# Nanobody mutations against a Microgenomates protein

Target sequence: MAKGKRKSKFDKARDKAHRFYFNKWRGNEKTTPAFGQKIRVTRSGWNHLINPYHKRTKVEQARRFEVLPLARKLLEEAQTFQEHRKDNFGHYFAFVGYVGGRKIKVVVRSKTFHGQKFFFSVMIVL

Starting nanobody (VHH): QVQLVESGGGLVQPGRSLRLSCAASGYTYIIQLMAWYRQAPGKQRELVASILTSGYTEYADSVKGRFTISRDNGKNTVYLQMNSLKPEDTAVYYCNVNFRGYWGQGTQVTVSS

This is the structural model for those sequences.
């Protein structure tokens, strides 16, 4: 199959998400009401988002790329998080809400409970 | 029109205990995060303890083992049980919600011989 000539739907979604993440969001973070601080968008967060270890289908992964701008909107609007967990690597806060007609979950991570928060992942709920 | 009302402060001798309370009114929902801060004269306001609706807690190192934070989720009320009080615990104590800059009047705690 001669795939080198055409971008797949997956490749288009990934490339658009990459441009949004690094050119529009990273470095332009706004204060998140739930924490009263900017949630930082980093290379590490992108690497986690694209990590194949999570064994998602290309369809599932393309959908995550497509909703990435909605993750930004949810974090900018949400007044509180809904879930929290802790492990040996830090704290994880989950935001769940409807944005753009989709129910999504956005996970934010920090080393310490009150420390700097970083974007970690987004997923579609249901 | 959110209101935070702290109470329970006072003057006590070292080694004694006090229990602080803070009621958050003007809310129709359970507040996810409630916390206590304190500010001593000439010092910056510092976190003392925080608690989530789940019961997860965080404490400043200086108070671990002596102070216990707790809450009544249905009343949006947070408590601070302060045992084995020391002069260095002297401060105005404030409650706070959701990592925000909302502050009540505070309640004075003075620990003195």
């Amino acid at each position: 199959m001669a795939k080198g000539k055409r971008k797949s739907k997956f490749d288009k979604a990934r490339d658009k998400a990459h441009r949004f993440y690094f050119n529009k969001w990273r470095g332009n973070e706004k204060t998140t009401p739930a924490f009263g601080q900017k949630i930082r968008v980093t290379r590490s967060g992108w690497n986690h988002l694209i990590n194949p270890y999570h064994k998602r289908t290309k369809v599932e992964q393309a959908r995550r790329f497509e909703v990435l701008p909605l993750a930004r909107k949810l974090l900018e609007e949400a007044q509180t998080f809904q879930e929290h967990r802790k492990d040996n690597f830090g704290h994880y806060f989950a935001f769940v809400g409807y944005v753009g007609g989709r129910k999504i979950k956005v996970v934010v991570r920090s080393k310490t409970f009150h420390g700097q928060k970083f974007f970690f992942s987004v997923m579609i709920v249901l | 029109q959110v209101q935070l009302v702290e109470s329970g402060g006072g003057l006590v001798q070292p080694g004694r205990s006090l229990r602080l309370s803070c009621a958050a009114s003007g809310y129709t929902y359970i507040i996810q995060l409630m916390a206590w801060y304190r500010q001593a004269p000439g010092k910056q306001r510092e976190l003392v303890a925080s608690i989530l609706t789940s019961g997860y807690t965080e404490y400043a190192d200086s108070v671990k083992g002596r102070f216990t934070i707790s809450r009544d989720n249905g009343k949006n009320t947070v408590y601070l049980q302060m045992n084995s009080l020391k002069p260095e615990d002297t401060a105005v104590y404030y409650c706070n919600v959701n990592f925000r800059g909302y502050w009540g009047q505070g309640t004075q705690v003075t620990v003195s011989s």

The target is a large polyvalent protein-associated domain-containing protein from the Microgenomates group, possibly just one domain of it. The site combines strand residues His84, Lys86 and His91 with loops around Phe35, Phe81 and Phe113. Numbering is sequential along each chain and follows no antibody scheme. The structures are modeled, so read every effect on binding as a prediction.

## CDR2 and its neighbors

The binder is changed by L52E+N98W+F99I, and the predicted result is a large loss of binding. The variant has no reliable placement on the target. Binder Leu52 normally sits against target Phe81, His84 and Phe113, and binder Phe99 against target Phe35 and His114. A charge at 52 and a lost ring at 99 plausibly suit these aromatic surfaces poorly, while Trp adds bulk where Asn98 only grazes the target. The effects can't be separated.

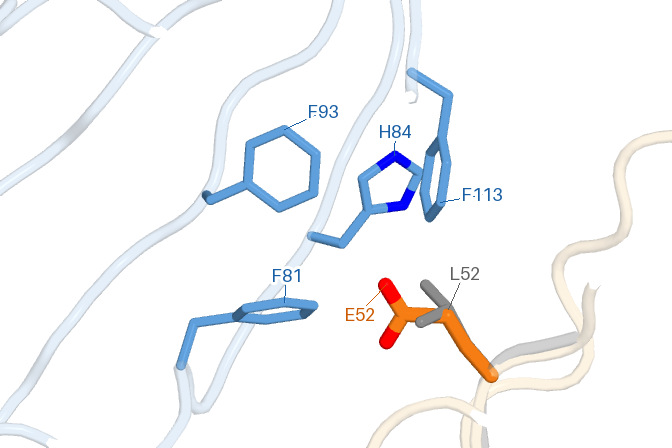
L52E laid onto the earlier pose near target Phe81, His84, Phe93 and Phe113, with the old side chain gray, the new one orange and target residues blue. Only one of the repeated predictions is pictured each time, with dashes for its possible hydrogen bonds; the text counts only contacts that most of the models share.

Y56T likely makes a much looser binder than the starting design. Binder Tyr56 lies across target His84, Lys86, His91 and Phe113, and with Thr no convincing complex forms. A short, branched side chain probably can't cover that spread.

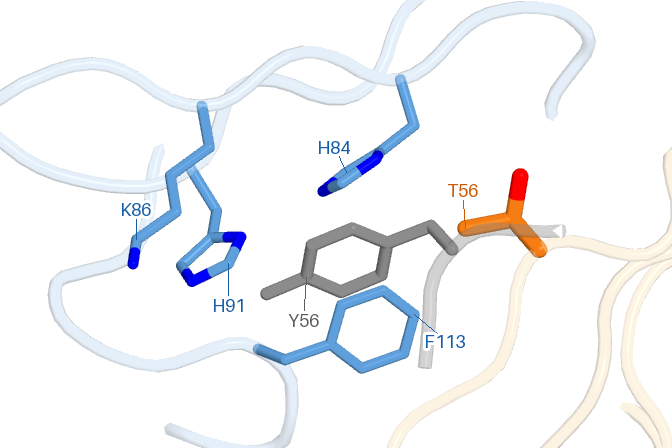
Y56T beside target His84, Lys86, His91 and Phe113.

Here is the call for L52I+Y56S+N98D: predicted binding is far down. The binding mode becomes uncertain. Ile reshapes the hydrophobic contact at 52, Ser removes the ring at 56, and Asp puts a charge near target Ala34, Gln79 and Thr80. Losing Tyr56 could be enough, so this says little about the other two.

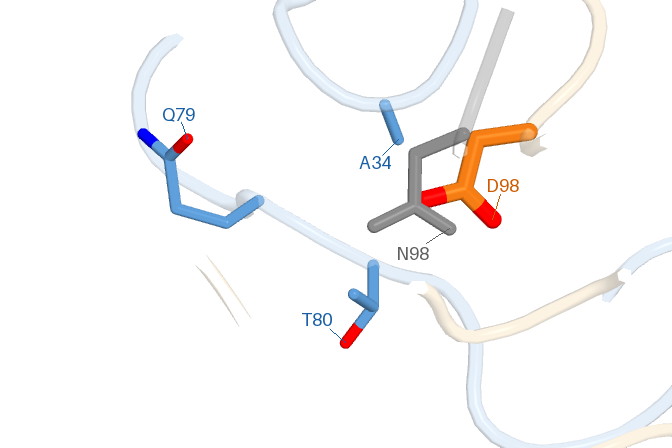
N98D near target Ala34, Gln79 and Thr80.

Swapping in E58D is expected to leave a much weaker binder. Binder Glu58 rests against target Phe113, whereas the Asp variant finds no dependable fit. The charge is unchanged, which suggests that Glu's extra methylene matters for reach or packing.

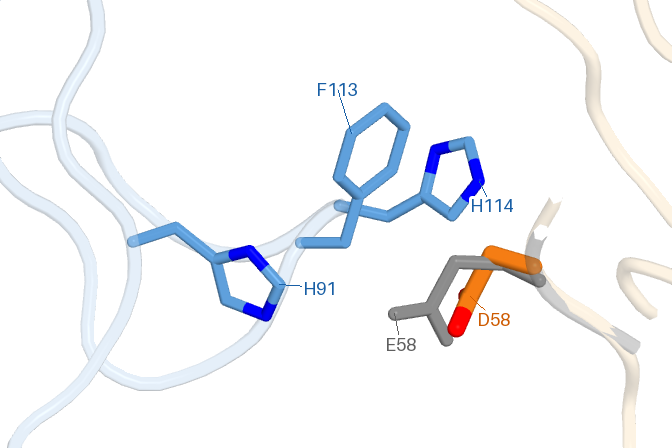
E58D with target His91, Phe113 and His114.

For Y56H, the computed call is far worse. His keeps a ring, but the model can't settle on a complex. Its smaller, more polar ring may be a poor substitute for Tyr against the target's histidines and Phe113. The starting design remains the best so far.

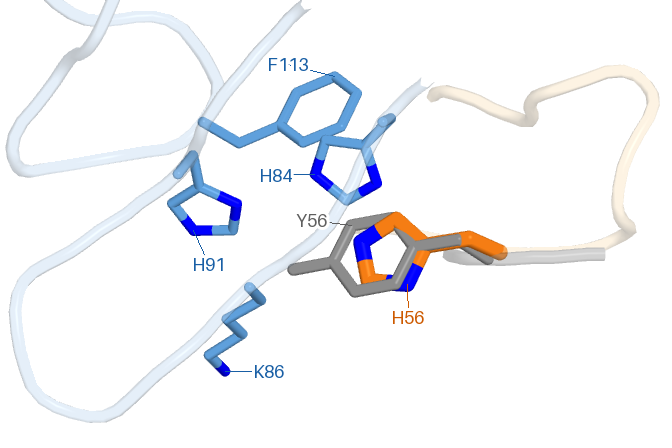
Y56H facing target His84, Lys86, His91 and Phe113.

## CDR1 and the CDR2 aromatic patch

Introducing Y29F+I30P+Q32N increases predicted affinity. Binder Tyr29 and Ile30 have no lasting contacts, but Phe29 meets target Gln79 and Pro30 brushes target Thr80. Where binder Gln32 only leans on target Phe81, Asn32 also contacts Thr80 and hydrogen bonds to the Phe81 backbone. The shorter amide seems well placed, and Pro may stiffen the loop, though no single mutation can be credited. All three carry forward.

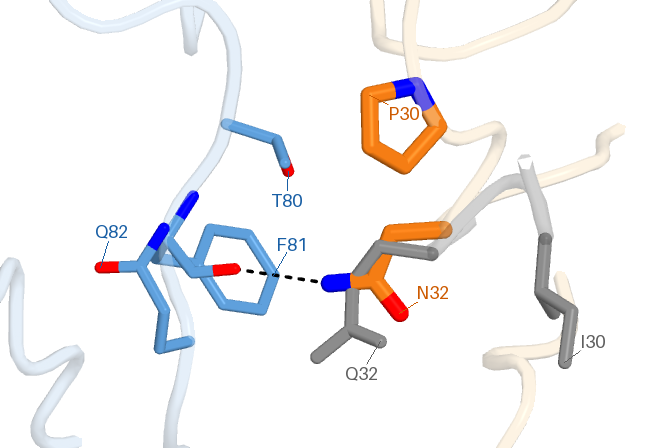
Q32N and I30P beside target Thr80, Phe81 and Gln82.

The binder is changed by Y56H again, now with the new CDR1, and modeled binding is severely impaired. Tyr56 covers target His84, His91 and Phe113 in this background, while His gives no trustworthy arrangement. The added CDR1 contacts apparently can't compensate.

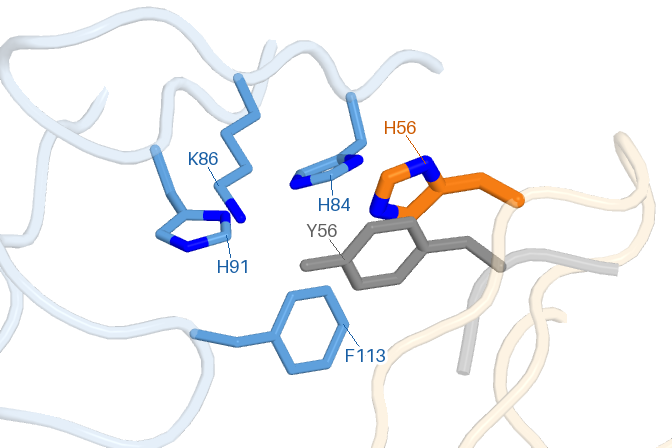
Y56H in the new background, with target His84, Lys86, His91 and Phe113.

## CDR3 and the surrounding loops

N98R likely makes a tighter binder than the best design so far, and it is kept. Binder Asn98 grazes target Pro33, Ala34, Gln79 and Thr80, and Arg98 touches Pro33 through Gly36 just as lightly. Meanwhile, binder Phe99 gains target Phe81, Asn32 loses its packing against Thr80, and Arg100 gives up hydrogen bonds to the backbones of target Pro33 and Gln79. The long Arg may help CDR3 reseat, but these contacts don't clearly explain the gain.

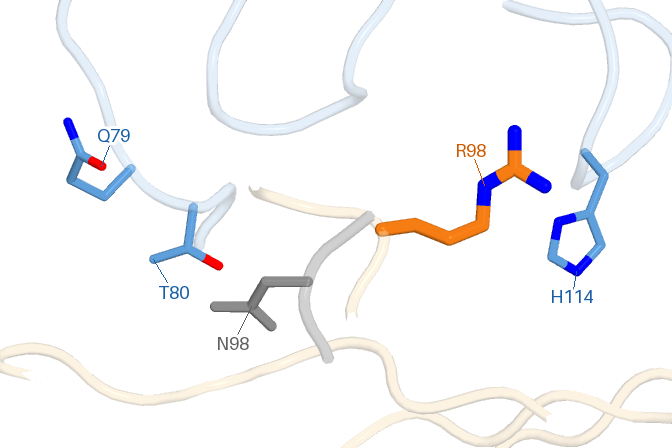
N98R with target Gln79, Thr80 and His114.

Here is the call for L33Y+E58I+F99D: binding is predicted to fall steeply. Binder Leu33 and Glu58 both contact target Phe113, and Phe99 contacts Phe81, but the variant can't be positioned with any certainty. Tyr may crowd Phe113, Ile changes both shape and charge, and Asp replaces a ring with a carboxylate on a nonpolar surface. Any could contribute.

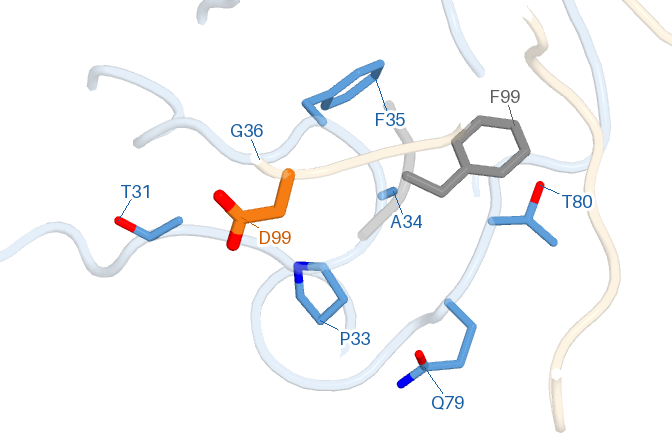
F99D laid onto the earlier pose, near target Pro33, Ala34, Phe35, Gln79 and Thr80.

Swapping in F99Y+G101R should leave a weaker binder, according to the prediction. Binder Tyr99 lies on target Ala34 and Phe35 instead of Phe81, and binder Phe29 loses Gln79. Neither Gly nor Arg at 101 holds a contact. The added hydroxyl may displace the ring, although an indirect effect of Arg101 is possible.

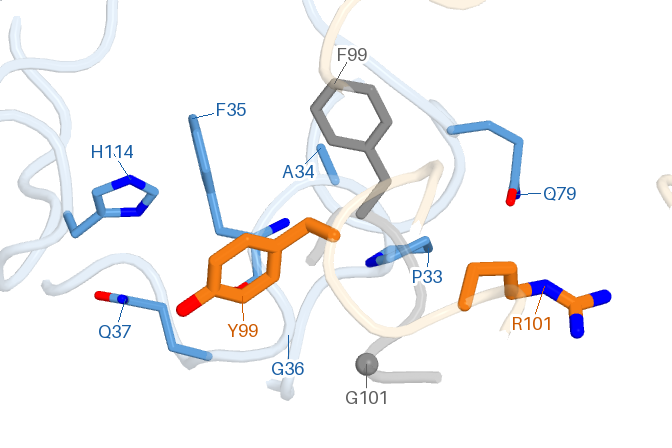
F99Y and G101R with the target's Pro33 to Gln37 loop, Gln79 and His114.

For R100Q, the modeled call is much worse. Binder Arg100 has no persistent contact at this stage, and Gln only skims target Pro33, Phe35 and Gly36. Contacts don't account for the drop; Arg may matter through its charge or the loop's shape.

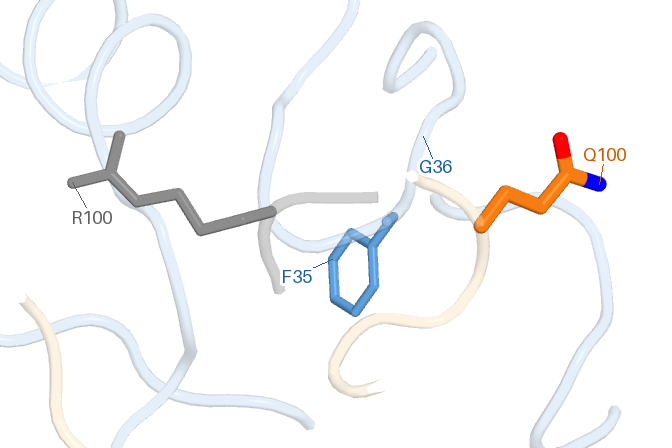
R100Q near target Phe35 and Gly36, with the old binder laid onto the new pose.

Introducing Y56D+F99M sharply decreases predicted affinity. Binder Tyr56 on target His84, His91 and Phe113 becomes a small acid, and Phe99 on Phe81 becomes a flexible chain. No credible complex emerges. Since other Tyr56 replacements do this alone, Met99 can't be judged separately.

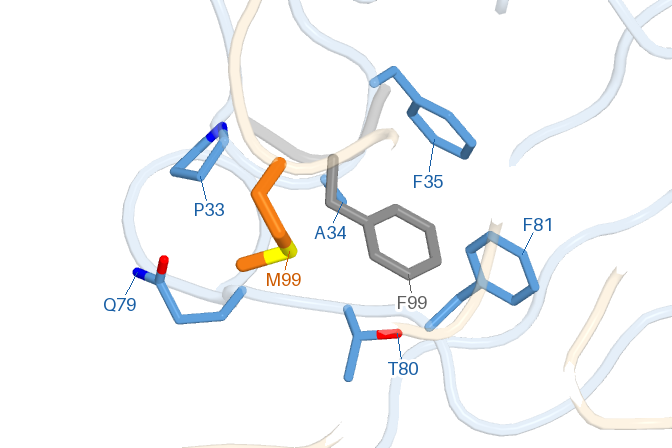
F99M laid onto the earlier pose, near target Pro33, Ala34, Phe35, Gln79, Thr80 and Phe81.

The binder is changed by T53S+G101R, and the computed result is enhanced binding. Neither position, in CDR2 or CDR3, holds a target contact before or after, but binder Asn32 gains a hydrogen bond to target Thr80. An indirect adjustment of the loops is plausible. G101R also appears in the weaker F99Y variant and is never tested alone, so the credit stays with the pair. Both carry forward.

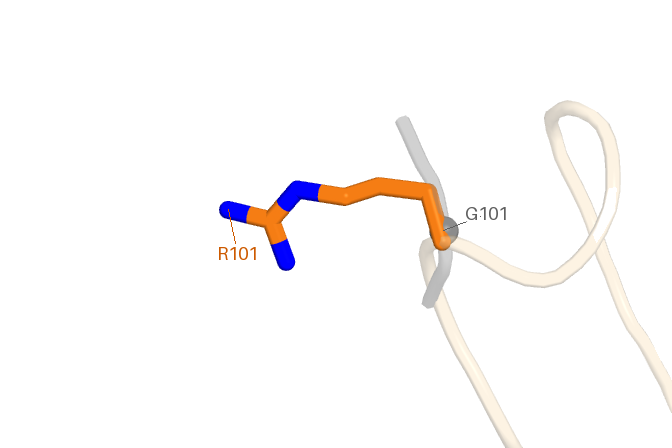
G101R, with no target residue close enough to be drawn.

## Around target Phe81 and His114

N32F+S50E+R100T likely makes a far looser binder than the best design so far. The model gives no clear docking position. Phe can't make binder Asn32's side-chain hydrogen bonds at target Thr80 and Phe81, and Glu is much longer than binder Ser50, which hydrogen bonds to target His114. Thr also replaces Arg100, now lightly touching target Gln37 and His114. Each is a plausible cost.

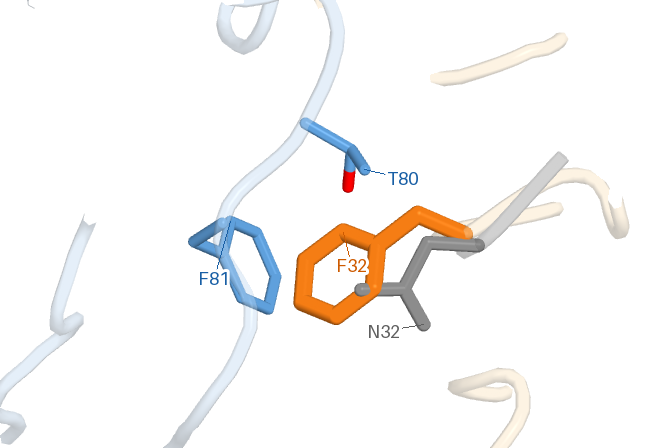
N32F laid onto the earlier pose beside target Thr80 and Phe81.

Here is the call for F99V: expected binding is down by a lot. Binder Phe99 now bridges target Phe35, Phe81, Phe113 and His114, while Val reaches only Phe35. Binder Asn32 also loses its Thr80 hydrogen bond and its packing on Phe81. Arg100 gains a hydrogen bond to the target Gly36 backbone, apparently too little to offset an underfilled aromatic cluster.

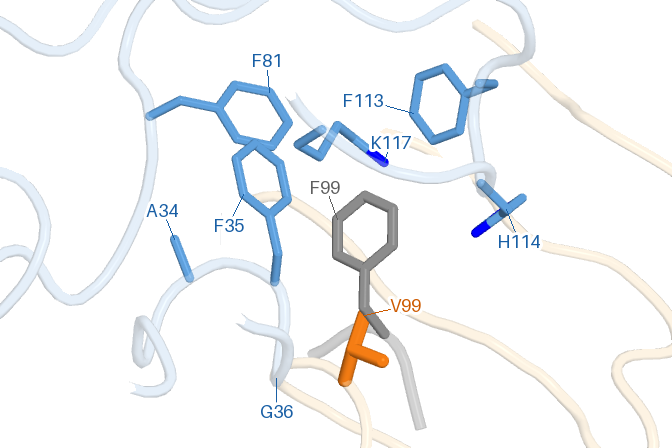
F99V among target Phe35, Phe81, Phe113 and His114.

Swapping in R100L is predicted to leave a substantially weaker binder. Arg100's glancing contacts with target Gln37 and His114 disappear, and Leu makes no stable ones. That seems too little to explain the drop. As with Gln, the missing charge or an altered loop may be responsible.

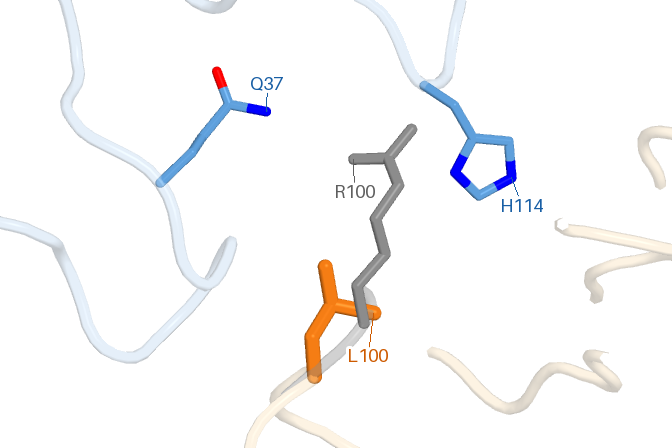
R100L near target Gln37 and His114.

## What the target favors

The best design overall carries Y29F+I30P+Q32N+T53S+N98R+G101R. It is predicted to bind far better than the start, with moderate confidence in the interface.

Final sequence: QVQLVESGGGLVQPGRSLRLSCAASGYTFPINLMAWYRQAPGKQRELVASILSSGYTEYADSVKGRFTISRDNGKNTVYLQMNSLKPEDTAVYYCNVRFRRYWGQGTQVTVSS

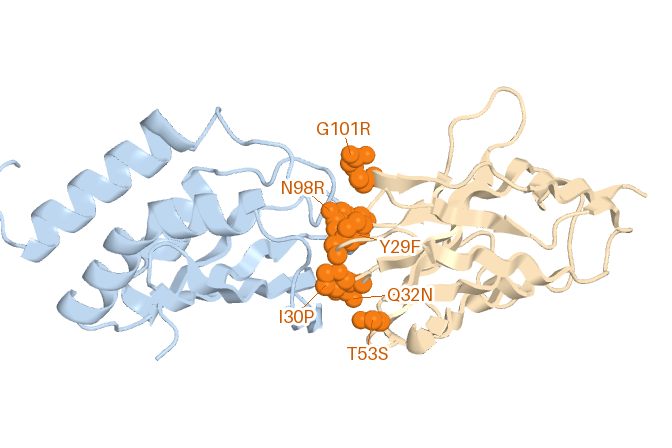
The final complex, with the target pale blue, the binder pale orange and side chains that differ from the start as orange spheres.

The predictions favor large rings on the target's aromatic surfaces: binder Tyr56 across His84, His91 and Phe113, and binder Phe99 among Phe35, Phe81, Phe113 and His114. Binder Glu58 appears to need its length to reach Phe113. Hydrophobic Leu33, Leu47 and Leu52 and the small, hydrogen-bonding Ser50 complete this region, though none is tested alone.

Along target Gln79 to Phe81, the favored combination is binder Phe29 and Pro30 for packing, with Asn32's short amide for hydrogen bonds. Position 98 favors Arg, which in the final model hydrogen bonds to target Gln79 and the Pro33 backbone. Ser53 and Arg101 are supported only as a pair.

The predictions argue against shrinking the rings at 56 or 99, shortening Glu58, or replacing Arg100 with a neutral residue, however little of the target it seems to touch.